Client: What are the starting sequences?

Consultant: The target is the large ribosomal subunit protein eL31: MAPTKKGEKKKGRSAINEVVTREYTINVHKRIHGVSFKKRAPRAIKEIRKFAVKEMGTPDVRIDTRLNKAVWSKGVRNVPYRIRVRLSRKRNEDEDSPNKLYTLVTYVPVTTCKGLQTVNVDEN

The binder is an antibody Fv, numbered sequentially along each chain: VH: QVQLQQSGAELMKPGASVKISCKATGYSILDHYMAWVKQRPGHGLEWIGEIYARYGFTNYNEKFKGKATFTADTSSNTAYMQLSSLTSEDSAVYYCARKSRSTEALDYWGQGTTLTVSS VL: DIQMTQTTSSLSASLGDRVTISCRASQDIEKFLNWYQQKPDGTVKLLIYYASYLHSGVPSRFSGSGSGTDYSLTISNLEQEDIATYFCQQNHDFDWTFGGGTKLEIK

Folding the sequences together gives this model.
Amino acid sequence: MAPTKKGEKKKGRSAINEVVTREYTINVHKRIHGVSFKKRAPRAIKEIRKFAVKEMGTPDVRIDTRLNKAVWSKGVRNVPYRIRVRLSRKRNEDEDSPNKLYTLVTYVPVTTCKGLQTVNVDEN
Amino acid sequence: QVQLQQSGAELMKPGASVKISCKATGYSILDHYMAWVKQRPGHGLEWIGEIYARYGFTNYNEKFKGKATFTADTSSNTAYMQLSSLTSEDSAVYYCARKSRSTEALDYWGQGTTLTVSS
Amino acid sequence: DIQMTQTTSSLSASLGDRVTISCRASQDIEKFLNWYQQKPDGTVKLLIYYASYLHSGVPSRFSGSGSGTDYSLTISNLEQEDIATYFCQQNHDFDWTFGGGTKLEIK
Repeated sequence: MAPTKKGEKKKGRSAINEVVTREYTINVHKRIHGVSFKKRAPRAIKEIRKFAVKEMGTPDVRIDTRLNKAVWSKGVRNVPYRIRVRLSRKRNEDEDSPNKLYTLVTYVPVTTCKGLQTVNVDEN
Repeated sequence: QVQLQQSGAELMKPGASVKISCKATGYSILDHYMAWVKQRPGHGLEWIGEIYARYGFTNYNEKFKGKATFTADTSSNTAYMQLSSLTSEDSAVYYCARKSRSTEALDYWGQGTTLTVSS
Repeated sequence: DIQMTQTTSSLSASLGDRVTISCRASQDIEKFLNWYQQKPDGTVKLLIYYASYLHSGVPSRFSGSGSGTDYSLTISNLEQEDIATYFCQQNHDFDWTFGGGTKLEIK
């Protein structure tokens, strides 16, 4: 079974626009080590964003509302130890922007992150 | 259209307090941090801090703790900065600026509010 | 705090010139570097984010480059409206710092 272009968008103005979607477990605890309790939630969001920039290669990273809520829901001090996310590189529809791609980071609610690996996701 | 409209220039005496407003249109202040920036001639730009009104979170530059206090009124979609115990060192232009949720750059700025503190 | 240094405080050039403004960070900021334009009337606009990405609506004659500690803003084909002061700013840390600014004048 040969790989094909996954998540190709019909509505793109260019010939081919590849949507790449992967699921990751982010070790939030490791990434905020030593951070003041008063800054843990905002630092966690910042570290998730930095992770997405590195993994997807776009600096335009949009944090989904459910993910933002999952990080902030227990206050500024109590952040998830690990969080399962889906990173989706998508076509930017802002015609005023010269930057064609952005990354959407969405929350994947799971009962445990234990044993979960990085996987490619089919966006059909 | 995103726009940040700040309150007008202020002339104040030492020891007083002043409250500068920043009214947002075209988006909800619940959805973005609002940053505050000070500019004095010869000192460039200084980041004062930021507020995330949705969660009541404030983060202050240590230099401005006890000097600046951020609040927000979501019903009027307006952020505020209060400066207390004014001295001549507080004479400056003050900006509010919206933090982009995607890039974390300051993508829209208010027009600035000139504060003059003199005896 | 991460110190941001713009060693050139003032720069003079002719219309149509190519101008490069430098910015240096006191430590690696991993391209978390933005450029702002402040016009003489005090109006401030974002030009570049993440070292090299043009903000929406910014003319393509502006470009940014750099990595690690060394960054630059380049303006090609300089125009009259480019009279302004240019500031770099790091958003690598929570405690944001700005460069001292480079004032661009056109002869």

Client: Where does it sit?

Consultant: Across the target's helical residues P42, R43, K46, R49, K50 and W72, its strand at V61 and R62, and nearby loops. The site mixes positive charge with nonpolar patches. Every structure and outcome here is computed, not measured.

Client: What happens with heavy-chain Y55V and E104R plus light-chain H55F?

Consultant: That mutant ranks far lower, with no reliable pose. Originally, heavy-chain Y55 rests on target W72, while E104 pairs with target K46 and lies against R49. Arginine there would probably be repelled, but the replacements aren't separated. The start remains the working design.

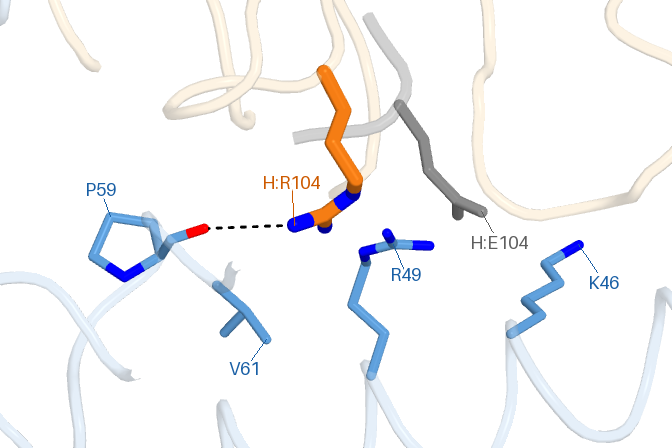
Heavy-chain E104R near target K46 and R49, with the old side chain gray, the new one orange and target residues blue. Here and below, any dashes link polar atoms that lie close in one sampled model; the description keeps to bonds found in a majority of the models.

Client: And light-chain F94L?

Consultant: It is expected to enhance affinity and becomes the working design. In CDR-L3, leucine touches target K39, P42, R43 and K46, just as phenylalanine does. The smaller, flexible side chain may fit better between proline and the basic residues' carbon stems.

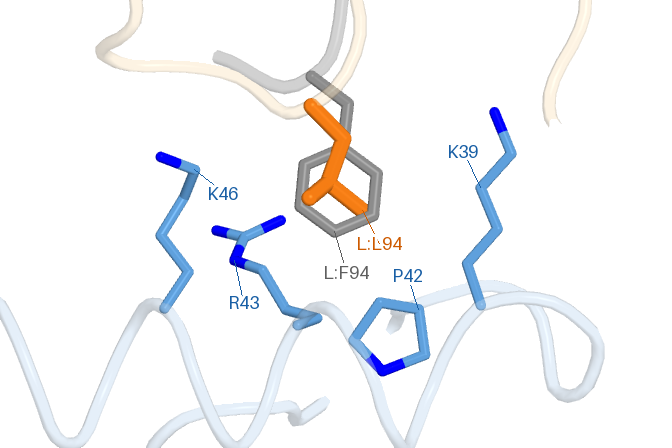
Light-chain F94L with target K39, P42, R43 and K46.

Client: What about heavy-chain S102F?

Consultant: Alone, it ranks far lower. This CDR-H3 position keeps its backbone hydrogen bonds to target R49 and V61, and the ring reaches target R62 and Y102. Light-chain L54 loses its bond to target N99, but the contacts don't explain so large a drop.

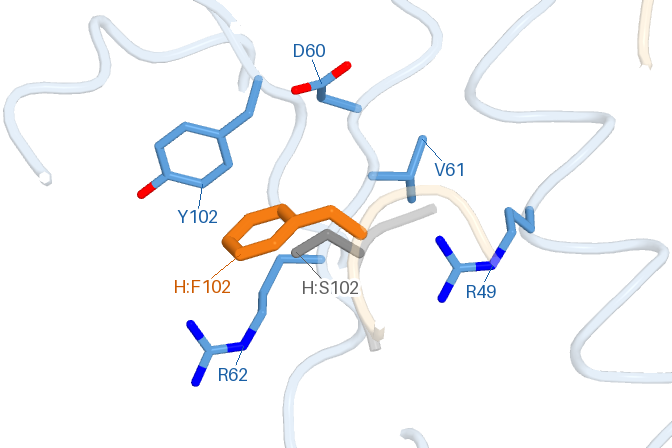
Heavy-chain S102F with target R49, V61, R62 and Y102.

Client: Suppose heavy-chain S102F comes with light-chain H92Y?

Consultant: The pair ranks lower than the working design, though less severely. Light-chain Y92 keeps histidine's backbone bond to target K50 and also lies against that lysine. Heavy-chain F102 spreads over target D60, R62 and their neighbours, but heavy-chain Y52 and Y55 leave target W72, and Y52 loses its bond to target N68. Those losses may outweigh the gains.

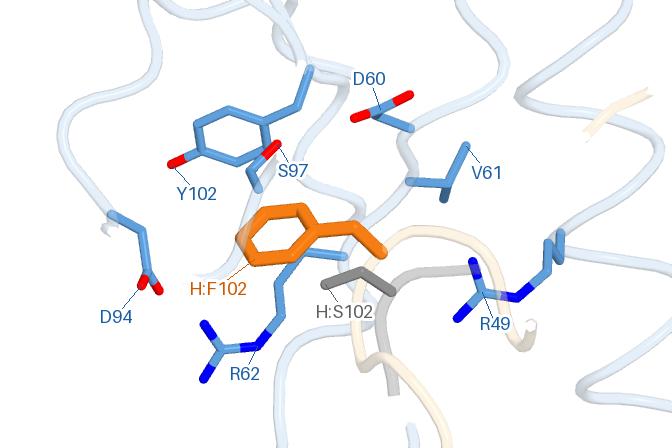
Heavy-chain S102F with target D60, R62, D94, S97 and Y102.

Client: How does light-chain Y53T fare?

Consultant: It ranks far lower, and the complex can't be placed with confidence. The CDR-L2 tyrosine covers target P59 and N99. Rings stack well on proline, and threonine is probably too short to substitute.

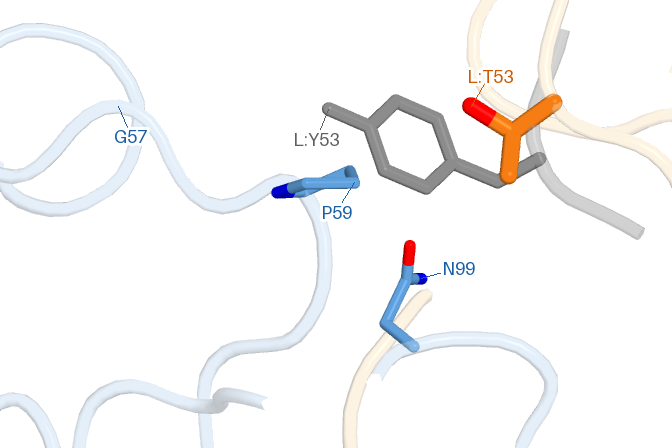
Light-chain Y53T with target G57, P59 and N99.

Client: What of heavy-chain R101P and S102F with light-chain H92Y?

Consultant: This mutant ranks far lower too, without a dependable pose. In the working design, heavy-chain R101 bonds to target R49 through its backbone and also to the backbone of target I63. The other two replacements retain a pose without proline, so its rigidity may be awkward in this combination.

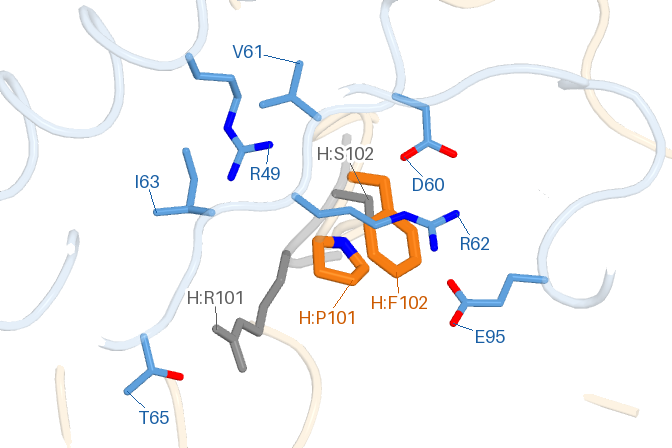
Heavy-chain R101P and S102F with target R49, V61, R62 and I63.

Client: And heavy-chain Y55F with R101A?

Consultant: The ranking is about unchanged, so neither is kept. F55 still rests on target W72. A101 gives up the bond to target I63 but holds the backbone bond to R49. Both the tyrosine hydroxyl and the arginine side chain appear dispensable.

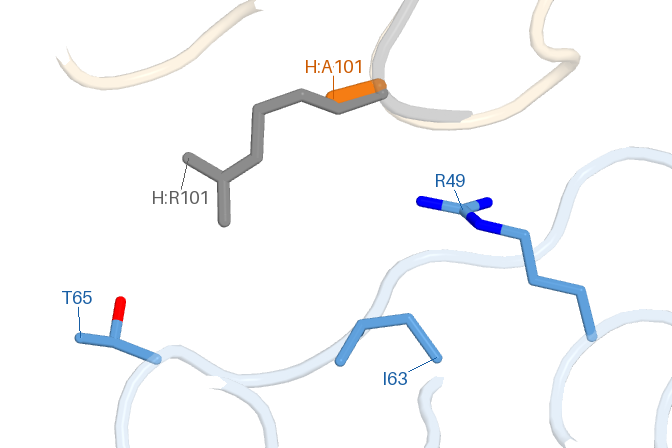
Heavy-chain R101A with target R49, I63 and T65.

Client: What if heavy-chain S102F and light-chain H92Y are joined by light-chain W96F?

Consultant: That ranks higher, and all three enter the working design. Heavy-chain F102 adds contact with target R62, light-chain Y92 with K50, and light-chain F32 with V53, while the heavy-chain tyrosines stay on W72. W96F is the only difference from the earlier, lower-ranking pair, yet neither residue at 96 steadily touches the target. It may work indirectly, by letting the loops settle differently.

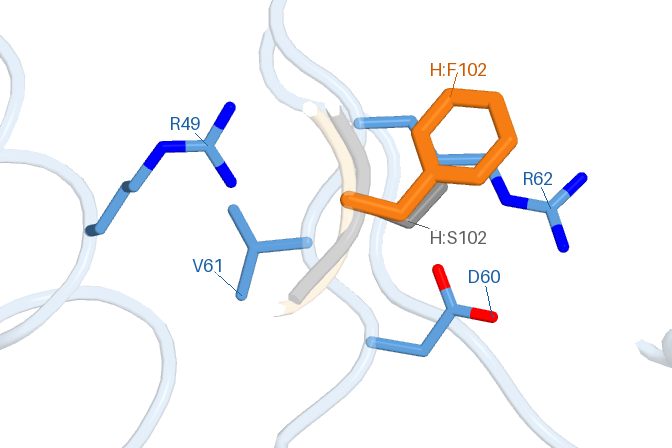
Heavy-chain S102F with target R49, D60, V61 and R62.

Client: How about heavy-chain T103Q and light-chain Y92E?

Consultant: Predicted affinity holds about level, and the working design stands. Light-chain E92 forms salt bridges with target R43 and K50, while heavy-chain 103 only grazes the target either way. However, heavy-chain N59 loses its bond to target K39 and light-chain F32 leaves V53, so gains and losses may cancel.

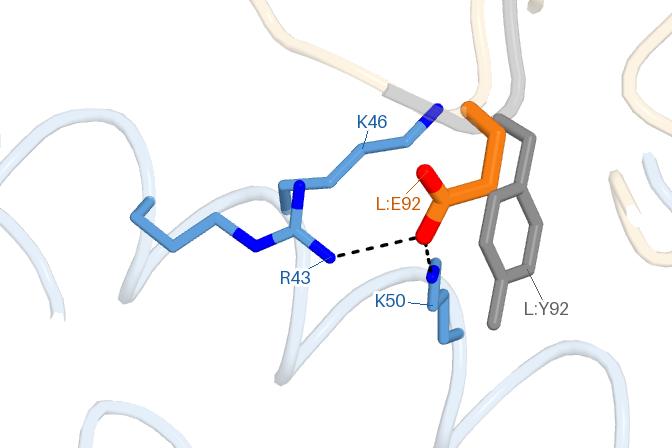
Light-chain Y92E with target R43, K46 and K50.

Client: What about heavy-chain N59W with light-chain Y92D and L94W?

Consultant: Together they are expected to reduce affinity. Heavy-chain W59 trades a hydrogen bond to target K39 for packing against K39 and P42. Light-chain D92 gains a salt bridge to target K50 but loses tyrosine's packing. Light-chain W94 shifts from target K39 and R43 toward I45 and W72. Two tryptophans may crowd target P42, though no single replacement can be blamed.

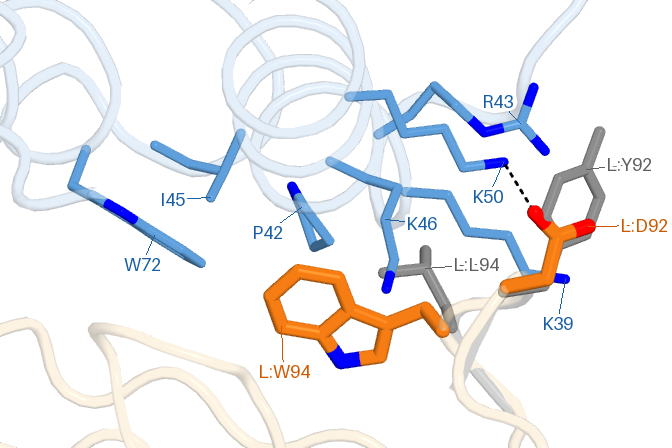
Light-chain L94W and Y92D with target P42, I45, K46, K50 and W72.

Client: And reverting with heavy-chain F102S, alongside light-chain N91L?

Consultant: This one ranks lower. Both positions keep their backbone bonds, but serine touches target D60 instead of R62. Heavy-chain Y52 and Y55 come off target W72, and heavy-chain K65 approaches the like-charged target K38. Either replacement could cause that shift.

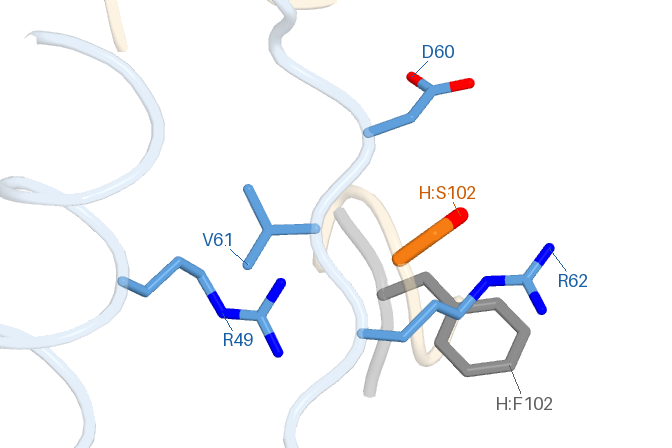
Heavy-chain F102S with target R49, D60, V61 and R62.

Client: What do heavy-chain Y52D and Y55H do?

Consultant: They rank about the same and aren't adopted. In CDR-H2, D52 loses tyrosine's bond to target N68 and hardly reaches W72. H55 picks up the N68 bond while staying against W72, so it plausibly compensates.

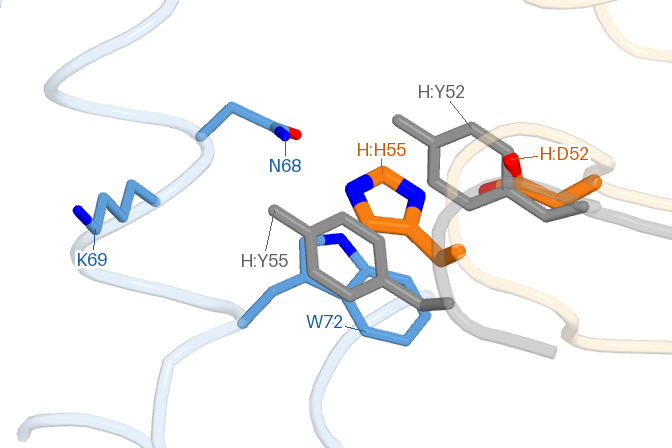
Heavy-chain Y55H and Y52D with target N68, K69 and W72.

Client: And heavy-chain Y33H, Y52D and F57Y?

Consultant: Again the ranking hardly moves, so the working design stays. H33 loses a marginal contact, and Y57 remains on target P42 and W72 but leaves K38. D52 gives up target N68, this time without H55 to cover for it, suggesting that bond isn't essential.

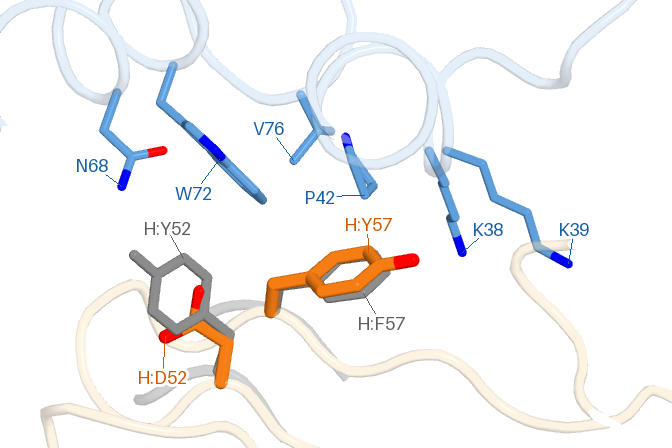
Heavy-chain F57Y and Y52D with target K38, P42, N68 and W72.

Client: How do heavy-chain T58S and R101P fare?

Consultant: The mutant ranks higher, and both are carried forward. Position 58 has no lasting target contact before or after, and P101 preserves the backbone bond to target R49. Heavy-chain F57 regains target V76, and heavy-chain F102 adds D60. Proline may stiffen CDR-H3 usefully here, unlike in the earlier mutant that still had light-chain W96, but its effect isn't separated from T58S.

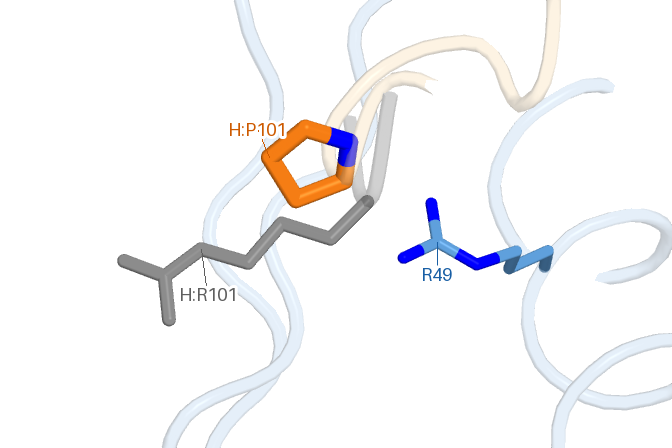
Heavy-chain R101P with target R49.

Client: What about light-chain Y53H?

Consultant: Expected affinity is essentially unchanged, and tyrosine stays. Histidine covers target P59 and N99 as tyrosine does. Set beside the threonine result, that suggests a flat ring is what matters.

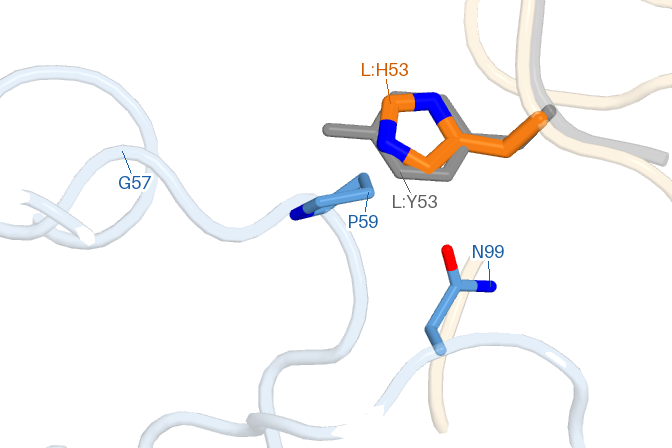
Light-chain Y53H with target G57, P59 and N99.

Client: And light-chain L94R?

Consultant: It ranks far lower, and no trustworthy pose emerges. Leucine sits among target K39, P42, R43 and K46, so arginine would bring positive charge into an already positive patch. Repulsion is the likely cause.

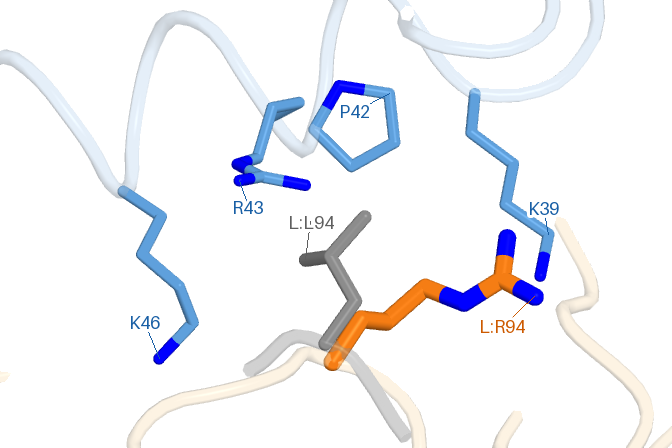
Light-chain L94R, overlaid on the earlier design's pose, with target K39, P42, R43 and K46.

Client: What happens with heavy-chain F102I and light-chain Y49V?

Consultant: Predicted affinity falls sharply. Heavy-chain I102 keeps target R49 and D60 but loses R62 and the backbone pairing with V61, perhaps because its branching distorts the loop. In the light-chain framework, V49 no longer reaches target P59 as tyrosine does. Either loss could matter.

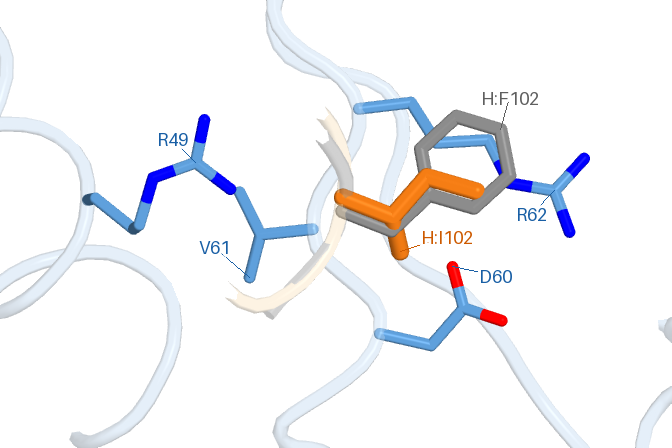
Heavy-chain F102I with target R49, D60, V61 and R62.

Client: Which design comes out best?

Consultant: The one with heavy-chain T58S, R101P and S102F and light-chain H92Y, F94L and W96F. It ranks far higher than the start, with a confidently predicted interface.

Its sequence is: VH: QVQLQQSGAELMKPGASVKISCKATGYSILDHYMAWVKQRPGHGLEWIGEIYARYGFSNYNEKFKGKATFTADTSSNTAYMQLSSLTSEDSAVYYCARKSPFTEALDYWGQGTTLTVSS VL: DIQMTQTTSSLSASLGDRVTISCRASQDIEKFLNWYQQKPDGTVKLLIYYASYLHSGVPSRFSGSGSGTDYSLTISNLEQEDIATYFCQQNYDLDFTFGGGTKLEIK

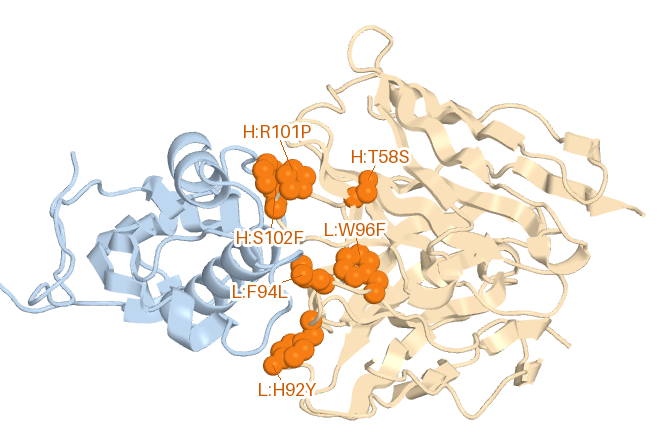
The whole final complex, with the target pale blue, the binder pale orange and side chains that differ from the start as orange spheres.

Client: So what does this target want from a binder?

Consultant: The predictions favor rings on its nonpolar patches: heavy-chain 55 and 57 at target W72, and light-chain 49, 50 and 53 around target P59. They favor leucine at light-chain 94, beside target P42. Acids meet the basic face, with heavy-chain E104 at target K46 and R49, and light-chain D93 and D95 at target R43 and K39, although mutants adding an acid at light-chain 92 bring no gain.

CDR-H3 is best left with its backbone bonded to target R49 and V61. Heavy-chain F102 is favored only in company with light-chain Y92 and F96, and heavy-chain P101 only on that background with S58. The predictions argue against arginine at light-chain 94 and threonine at light-chain 53 and, less certainly, against charge reversal at heavy-chain 104, extra bulk near target P42, and valine in place of the contacting tyrosines.